The target is a helix-turn-helix domain-containing protein from Cupriavidus sp. amp6.

Target sequence: MKCTIELNDVEKRTLQELALGHPYEDFRARGQGMVLLDAGQRVHEIATQLDVSKKTVYNWMNAWREKGLCGLLNGHKGGRPRSLSEDM

Starting antibody Fv, with heavy (HC) and light (LC) chains each numbered sequentially: VH: EVKLVESGPELKKPGETVKISCKASGFTDTNAVMNWVKQAPGKGLKWMGWINIDLREPTYADDFKGRFAFSLETSASTAYLQINNLKNEDTATYFCARPSIVELGSIYWGQGTTLTVSS VL: DIVMTQAPATLSVTPGDRVSLSCRASQSVYDLLYWYQQKSHESPRLLLKYASKLESGIPSRFSGSGSGSDFTLTINSVEPEDVGMYYCQNTHGGQRTFGGGTKLEIK

Computed backbone of the complex, before any changes:
């Protein structure tokens, strides 16, 4: 299945900043995955590059489609970040 | 091969304008930012700001709000740093640097452009 | 604004020494801390990302530790080619401030 994620300008800036500068590594990975999806990379390529399962990438896509940023930032492995606001 | 190539050395007089270029090649990620970093002779590194390559939106560090402008070529393969009304304190090496969105934390550096501003 | 303070300013060592360079942030930067090496007339070279992750191609004698506001770069066994300047940089909160640097030189 080809997956299409298209980000508007605000979403691009937010997810790029999440990928590059969020304090929590798993949130950085999620932001990175979404940016690469918007750039047209395929799910299997992203999964290989980020060392995650394809299911994980599909879960990010579904969470984004369902709840946007709130969906992506649910369920942090290392606990909640102290603040998201500086990058959002 | 991924690389950043900056324009050659510049010799200028106070009051003039300079435009330094940084050409990116070999990058597969288009969702990135280009940083500019100043290093005066014998001094440390100072972040000047960045330009978002997709959005073409510059952000300037406080000390570089004014005479400094970041821009992109129409194709976005080349970034520019323009310095207006040059002063002696602008004498420095200027680096472009591009963080990777493909390998987070990694960053590519240009070779630096030396600018000398002499009265 | 976040101020990055590096110590010592100069470190003179003998090859084979184990050395540590300090970087302190004026407030927490989490693990958003990078270490660079810069040799004379060269571009900065990334050594460590996210405080402790070694960049690809960097020798394993380099390591990083710390989080929050207190960080250390360790060179397990200094080699002559390690002479140069070492900078830390934070990237927290959209700021990308560098420390003042530590000069590493051989006795």
């Amino acid at each position: 299945m080809k997956c299409t994620i298209e980000l508007n300008d605000v979403e691009k800036r937010t997810l790029q900043e999440l990928a590059l500068g969020h304090p929590y590594e798993d949130f950085r990975a999620r932001g990175q995955g979404m940016v690469l999806l918007d750039a047209g990379q395929r799910v299997h390529e992203i999964a290989t590059q980020l060392d995650v399962s394809k299911k994980t990438v599909y879960n990010w896509m579904n969470a984004w489609r369902e709840k946007g940023l709130c969906g992506l930032l649910n369920g942090h492995k290392g606990g909640r970040p102290r603040s998201l606001s500086e990058d959002m | 091969e991924v690389k950043l190539v900056e324009s050659g050395p510049e010799l200028k007089k106070p009051g003039e304008t300079v435009k330094i270029s940084c050409k990116a090649s070999g990058f597969t990620d288009t969702n990135a930012v280009m940083n500019w970093v100043k290093q005066a002779p014998g001094k440390g590194l100072k972040w000047m700001g960045w330009i978002n390559i997709d959005l073409r939106e510059p952000t300037y560090a406080d000390d570089f709000k004014g005479r400094f402008a970041f821009s992109l070529e129409t194709s976005a393969s080349t970034a520019y740093l323009q310095i207006n009304n040059l002063k002696n304190e602008d004498t420095a090496t200027y680096f472009c640097a591009r963080p990777s969105i493909v390998e987070l934390g990694s960053i590519y550096w240009g070779q630096g452009t030396t600018l000398t501003v002499s009265s | 604004d976040i101020v990055m303070t590096q110590a010592p300013a100069t470190l003179s060592v003998t090859p084979g020494d184990r050395v540590s360079l300090s970087c302190r942030a004026s407030q927490s930067v989490y693990d958003l801390l990078y270490w660079y090496q810069q040799k004379s007339h060269e571009s900065p070279r990334l050594l460590l990302k996210y405080a402790s992750k070694l960049e690809s191609g960097i020798p394993s004698r380099f390591s990083g530790s710390g989080s929050g506001s207190d960080f250390t770069l360790t060179i397990n066994s200094v080699e002559p080619e390690d002479v140069g300047m070492y900078y830390c940089q934070n990237t927290h909160g959209g700021q990308r401030t560098f420390g003042g640097g530590t000069k590493l030189e051989i006795k």

All structures and outcomes here are computed rather than measured.

After HC L55->R and LC G94->D, the predicted affinity is about the same. HC L55, in CDR-H2, rests against target D9 and R13. Arginine still touches R13 but brings a like charge beside it, and in the shifted pose HC E57 loses its salt bridge to R13. New CDR-H3 packing against target Q16 and L20 may compensate. LC position 94 has no steady contact in either form. Neither edit is kept.

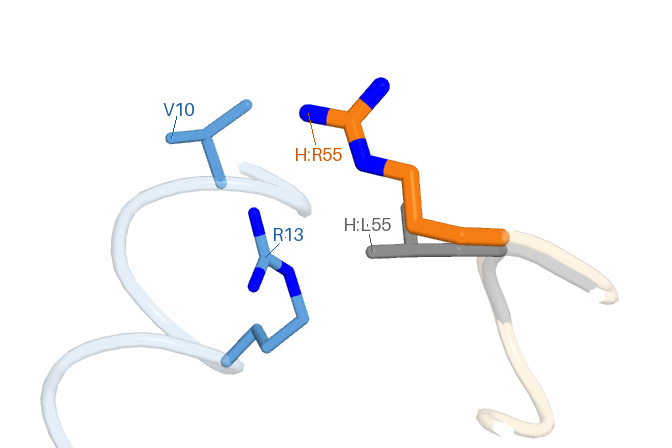
HC L55->R near target V10 and R13, with the old binder overlaid on the new pose, the old side chain gray, the new one orange and target residues blue. Only one of the repeated predictions is pictured each time, with dashes for its possible hydrogen bonds; the discussion ignores those that don't recur across predictions.

With LC L32->T and LC Y50->F, modelled binding stays near that of the parent sequence, the best design so far. Leucine sits against target G21, whereas threonine only grazes G21, H22, P23 and R28. Phenylalanine meets target R28 as tyrosine does, suggesting that the ring supplies this contact. Both edits are dropped.

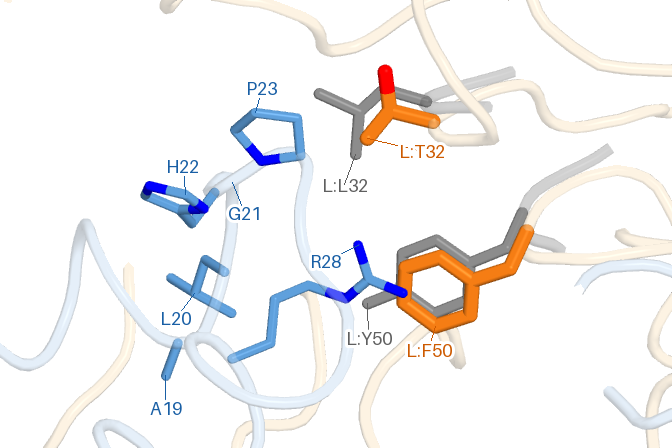
LC L32->T and LC Y50->F beside target G21, H22, P23 and R28.

Swapped into the parent sequence, LC Y30->D severely impairs predicted binding. The CDR-L1 tyrosine lies against target P23, and aromatic rings pair well with proline. A small charged group probably cannot replace that surface, though the new pose is too uncertain to interpret. Tyrosine stays.

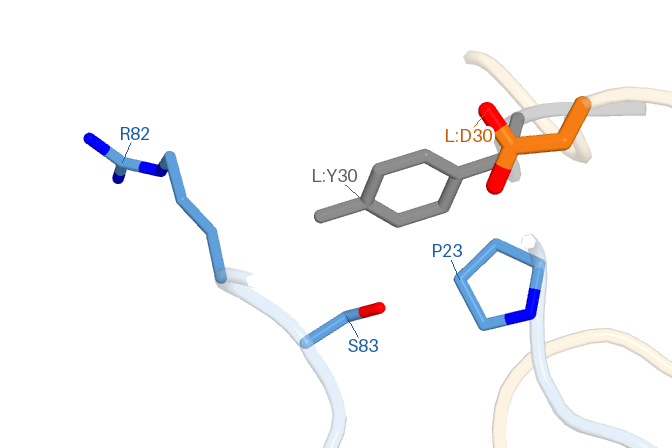
LC Y30->D with target P23, R82 and S83.

After LC S28->N, the computed affinity is essentially unchanged. Neither side chain holds a contact with the target from this CDR-L1 position, and serine is retained.

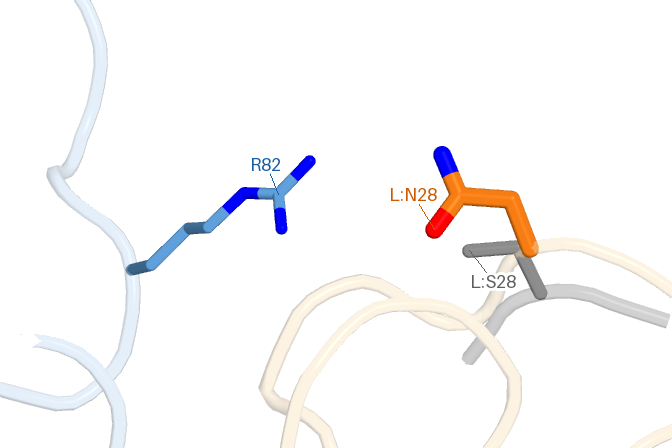
LC S28->N with target R82.

For LC G93->H, predicted binding remains about level with the parent sequence. This CDR-L3 position makes no lasting contact before or after. A backbone hydrogen bond appears between HC N31 and target Q16 without evident benefit, and the edit is set aside.

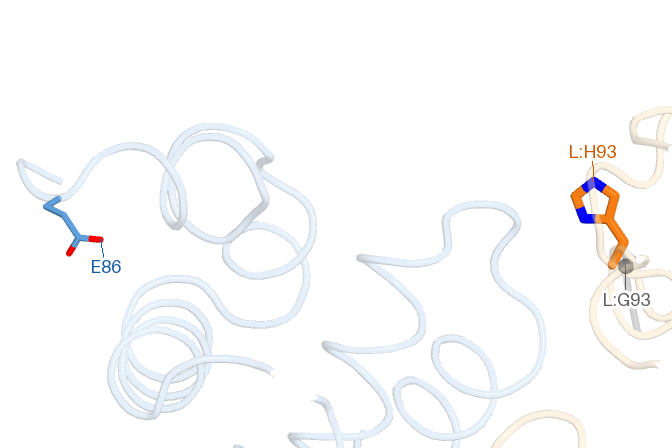
LC G93->H with target E86.

Introducing LC R96->Y boosts predicted binding. Neither residue steadily touches the target, so the contacts do not explain the gain. An indirect effect on neighbouring loops is possible. This design becomes the parent sequence.

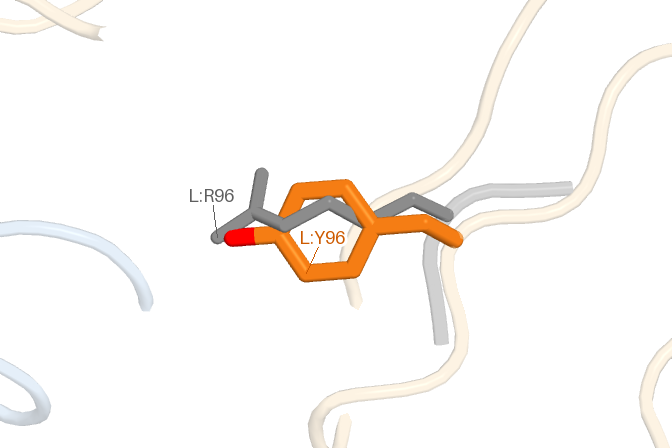
LC R96->Y, with no target residue close enough to draw.

After HC L104->G, the expected affinity is lower. The CDR-H3 leucine fits against target A19, R28 and Q32, and glycine has no side chain to fill that space. The pose moves, and although contacts form elsewhere, HC I101 and HC V102 lose their backbone hydrogen bonds to target Q32, and HC V102 also its bond to Q49. Leucine thus seems to seat the loop, and it stays.

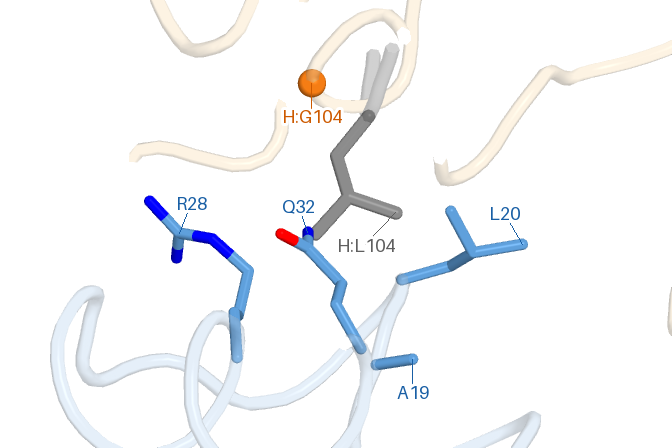
HC L104->G among target A19, L20, R28 and Q32.

With HC L55->F and HC L104->F, modelled binding deteriorates relative to the parent sequence. The leucines cover separate target patches, one around R13 and one around Q32. Rigid rings may be too bulky there, but no reliable pose emerges and neither edit can be blamed alone. Both are discarded.

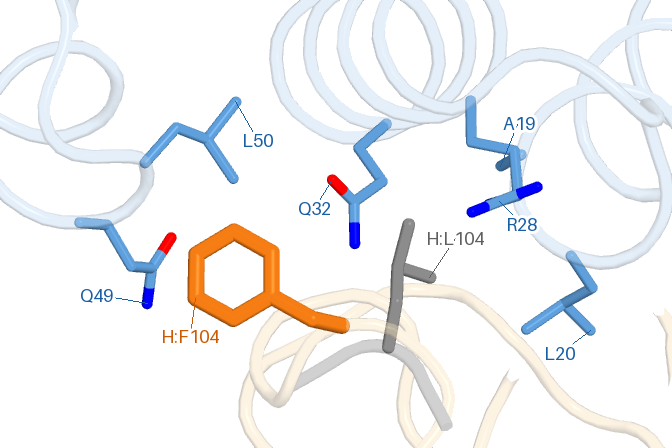
HC L104->F among target A19, L20, R28, Q32, Q49 and L50.

Placed in the parent sequence, HC S100->G greatly weakens predicted binding. Serine only brushes target L20, so lost contact hardly accounts for the drop, and the glycine design cannot be placed with confidence. Added flexibility may unsettle CDR-H3. Serine remains.

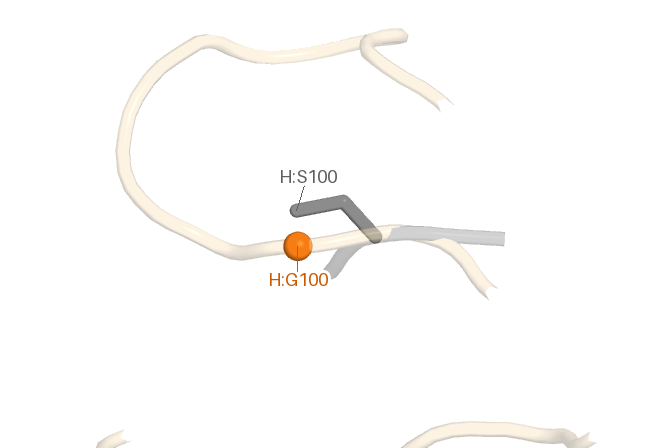
HC S100->G, with no target residue within drawing range.

After HC P99->Q, the predicted affinity is much higher. Proline barely reaches target L20, while the longer glutamine packs against it. HC I101 gains contact with target Q16, HC V102 meets L36, and HC N31 hydrogen bonds to Q16. Two backbone bonds to target Q32 disappear, as does the contact of HC L104 with A19. Greater reach, or release from proline's backbone constraint, may let the loop settle better. The edit is carried forward.

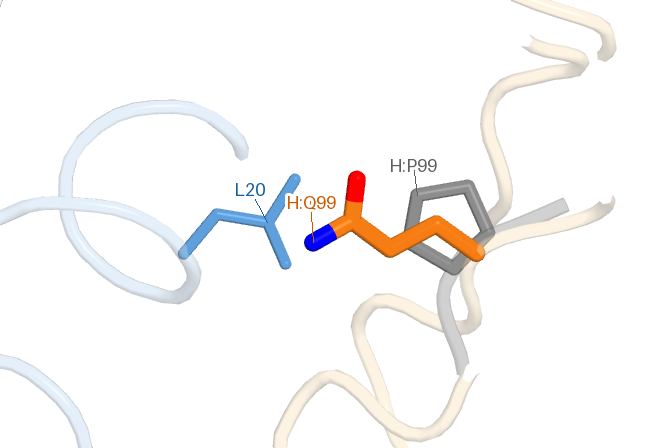
HC P99->Q beside target L20.

With HC N31->I and LC E55->A, computed binding improves on the parent sequence. Isoleucine, in CDR-H1, gives up the hydrogen bond to target Q16 but stays against V35, a suitable nonpolar partner. LC position 55 has no steady contact either way. HC L55 now reaches target K12 while HC D54 loses its packing and salt bridge there. HC V102 regains its bond to target Q32, and LC Y50 loses one to the L20 backbone. The credit cannot be divided, and both edits are kept.

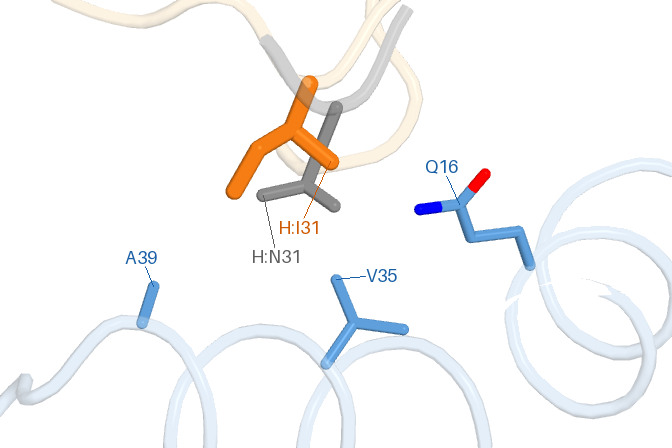
HC N31->I near target Q16, V35 and A39.

Swapped in together, HC I31->V and HC L55->G sharply impair modelled binding. In a shifted pose, valine meets target L36 instead of V35, and glycine abandons D9, K12 and R13. HC D54 recovers its salt bridge to target K12, but HC E57 leaves R13 and lands beside the like-charged D9. The missing leucine plausibly lets CDR-H2 slide, though the valine may contribute. The parent sequence stands.

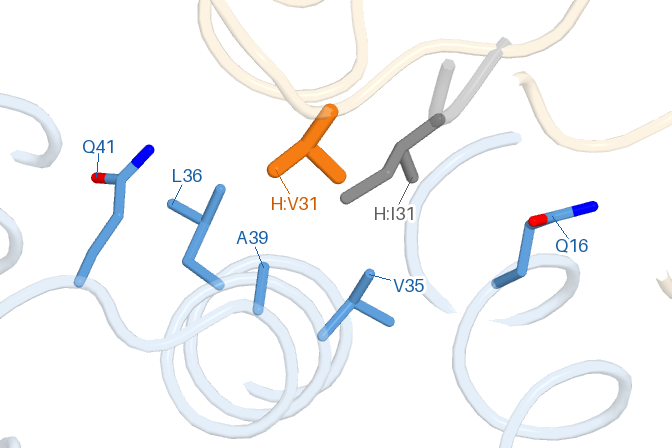
HC I31->V near target Q16, V35, L36, A39 and Q41.

After HC L55->N, the expected affinity is lower. Leucine spans target D9, K12 and R13, whereas the similarly sized but polar asparagine only skims R13. HC Q99 also loses contact with target L20. The site appears to favor hydrocarbon against the carbon stems of its charged residues, and leucine is retained.

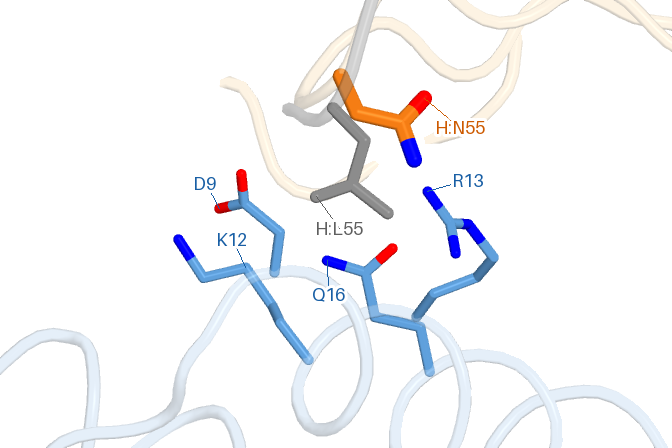
HC L55->N facing target D9, K12, R13 and Q16.

For HC L55->S, predicted binding falls below that of the parent sequence. Serine keeps only target R13 of leucine's three partners, and HC Q99 again comes off L20. This fits a need for a longer nonpolar surface, which arginine's stem may have partly supplied earlier. The edit is not kept.

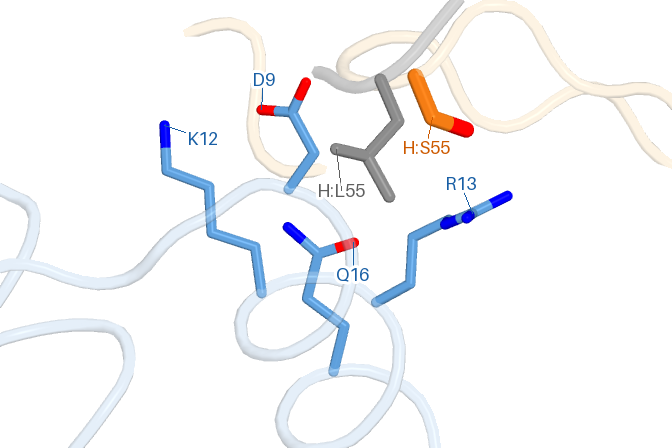
HC L55->S facing target D9, K12, R13 and Q16.

Introducing LC S28->V and LC Y30->L weakens computed binding. LC position 28 still makes no steady contact. Leucine keeps tyrosine's contact with target P23 and adds Y24, but LC L32 loses G21. Together with the aspartate result, this suggests a preference for the aromatic ring, although an effect of the valine cannot be excluded. Neither edit is adopted.

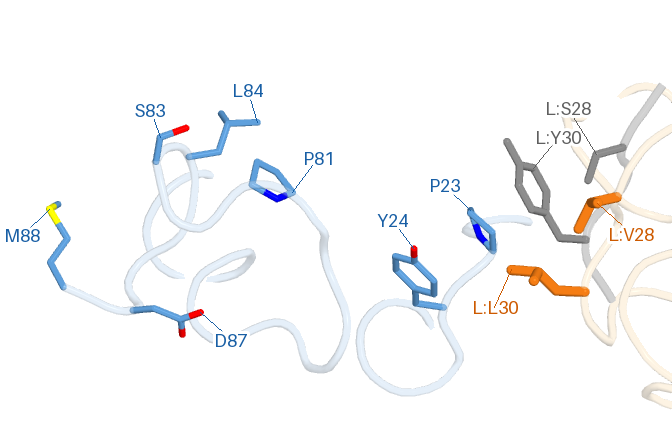
LC Y30->L and LC S28->V with target residues including P23, Y24, L84 and D87.

The best design carries LC R96->Y, HC P99->Q, HC N31->I and LC E55->A, and is predicted to bind far better than the start, with a confidently modelled interface.

Final sequence: VH: EVKLVESGPELKKPGETVKISCKASGFTDTIAVMNWVKQAPGKGLKWMGWINIDLREPTYADDFKGRFAFSLETSASTAYLQINNLKNEDTATYFCARQSIVELGSIYWGQGTTLTVSS VL: DIVMTQAPATLSVTPGDRVSLSCRASQSVYDLLYWYQQKSHESPRLLLKYASKLASGIPSRFSGSGSGSDFTLTINSVEPEDVGMYYCQNTHGGQYTFGGGTKLEIK

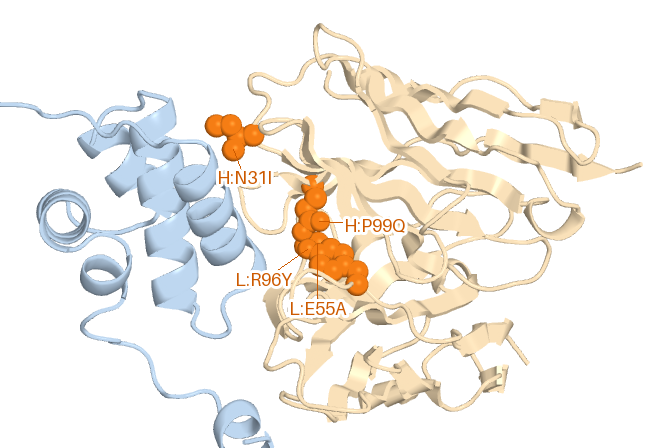
The final complex, with the target pale blue, the binder pale orange and side chains that differ from the start as orange spheres.

The predictions favor a binder that covers target A19, L20, V35 and L36 with mostly nonpolar side chains: HC I31, W50, I101, V102 and L104. Glutamine is preferred to proline at HC 99, leucine suits HC 55 across target D9, K12 and R13, and tyrosine suits LC 30 against target P23. Tyrosine is also favored at LC 96, despite having no steady contact.

Around that packing, the model has HC N52 and HC D54 hydrogen bonding to target Q16, and HC V102 making backbone bonds to Q32 and Q49. Salt bridges join HC E57 to target R13, LC D31 to R28 and LC K53 to E25, though none of these polar partners is tested by an edit. The predictions argue against glycine at HC 100 or 104, short polar residues at HC 55, replacing the LC Y30 ring, and enlarging both HC L55 and HC L104 to phenylalanine.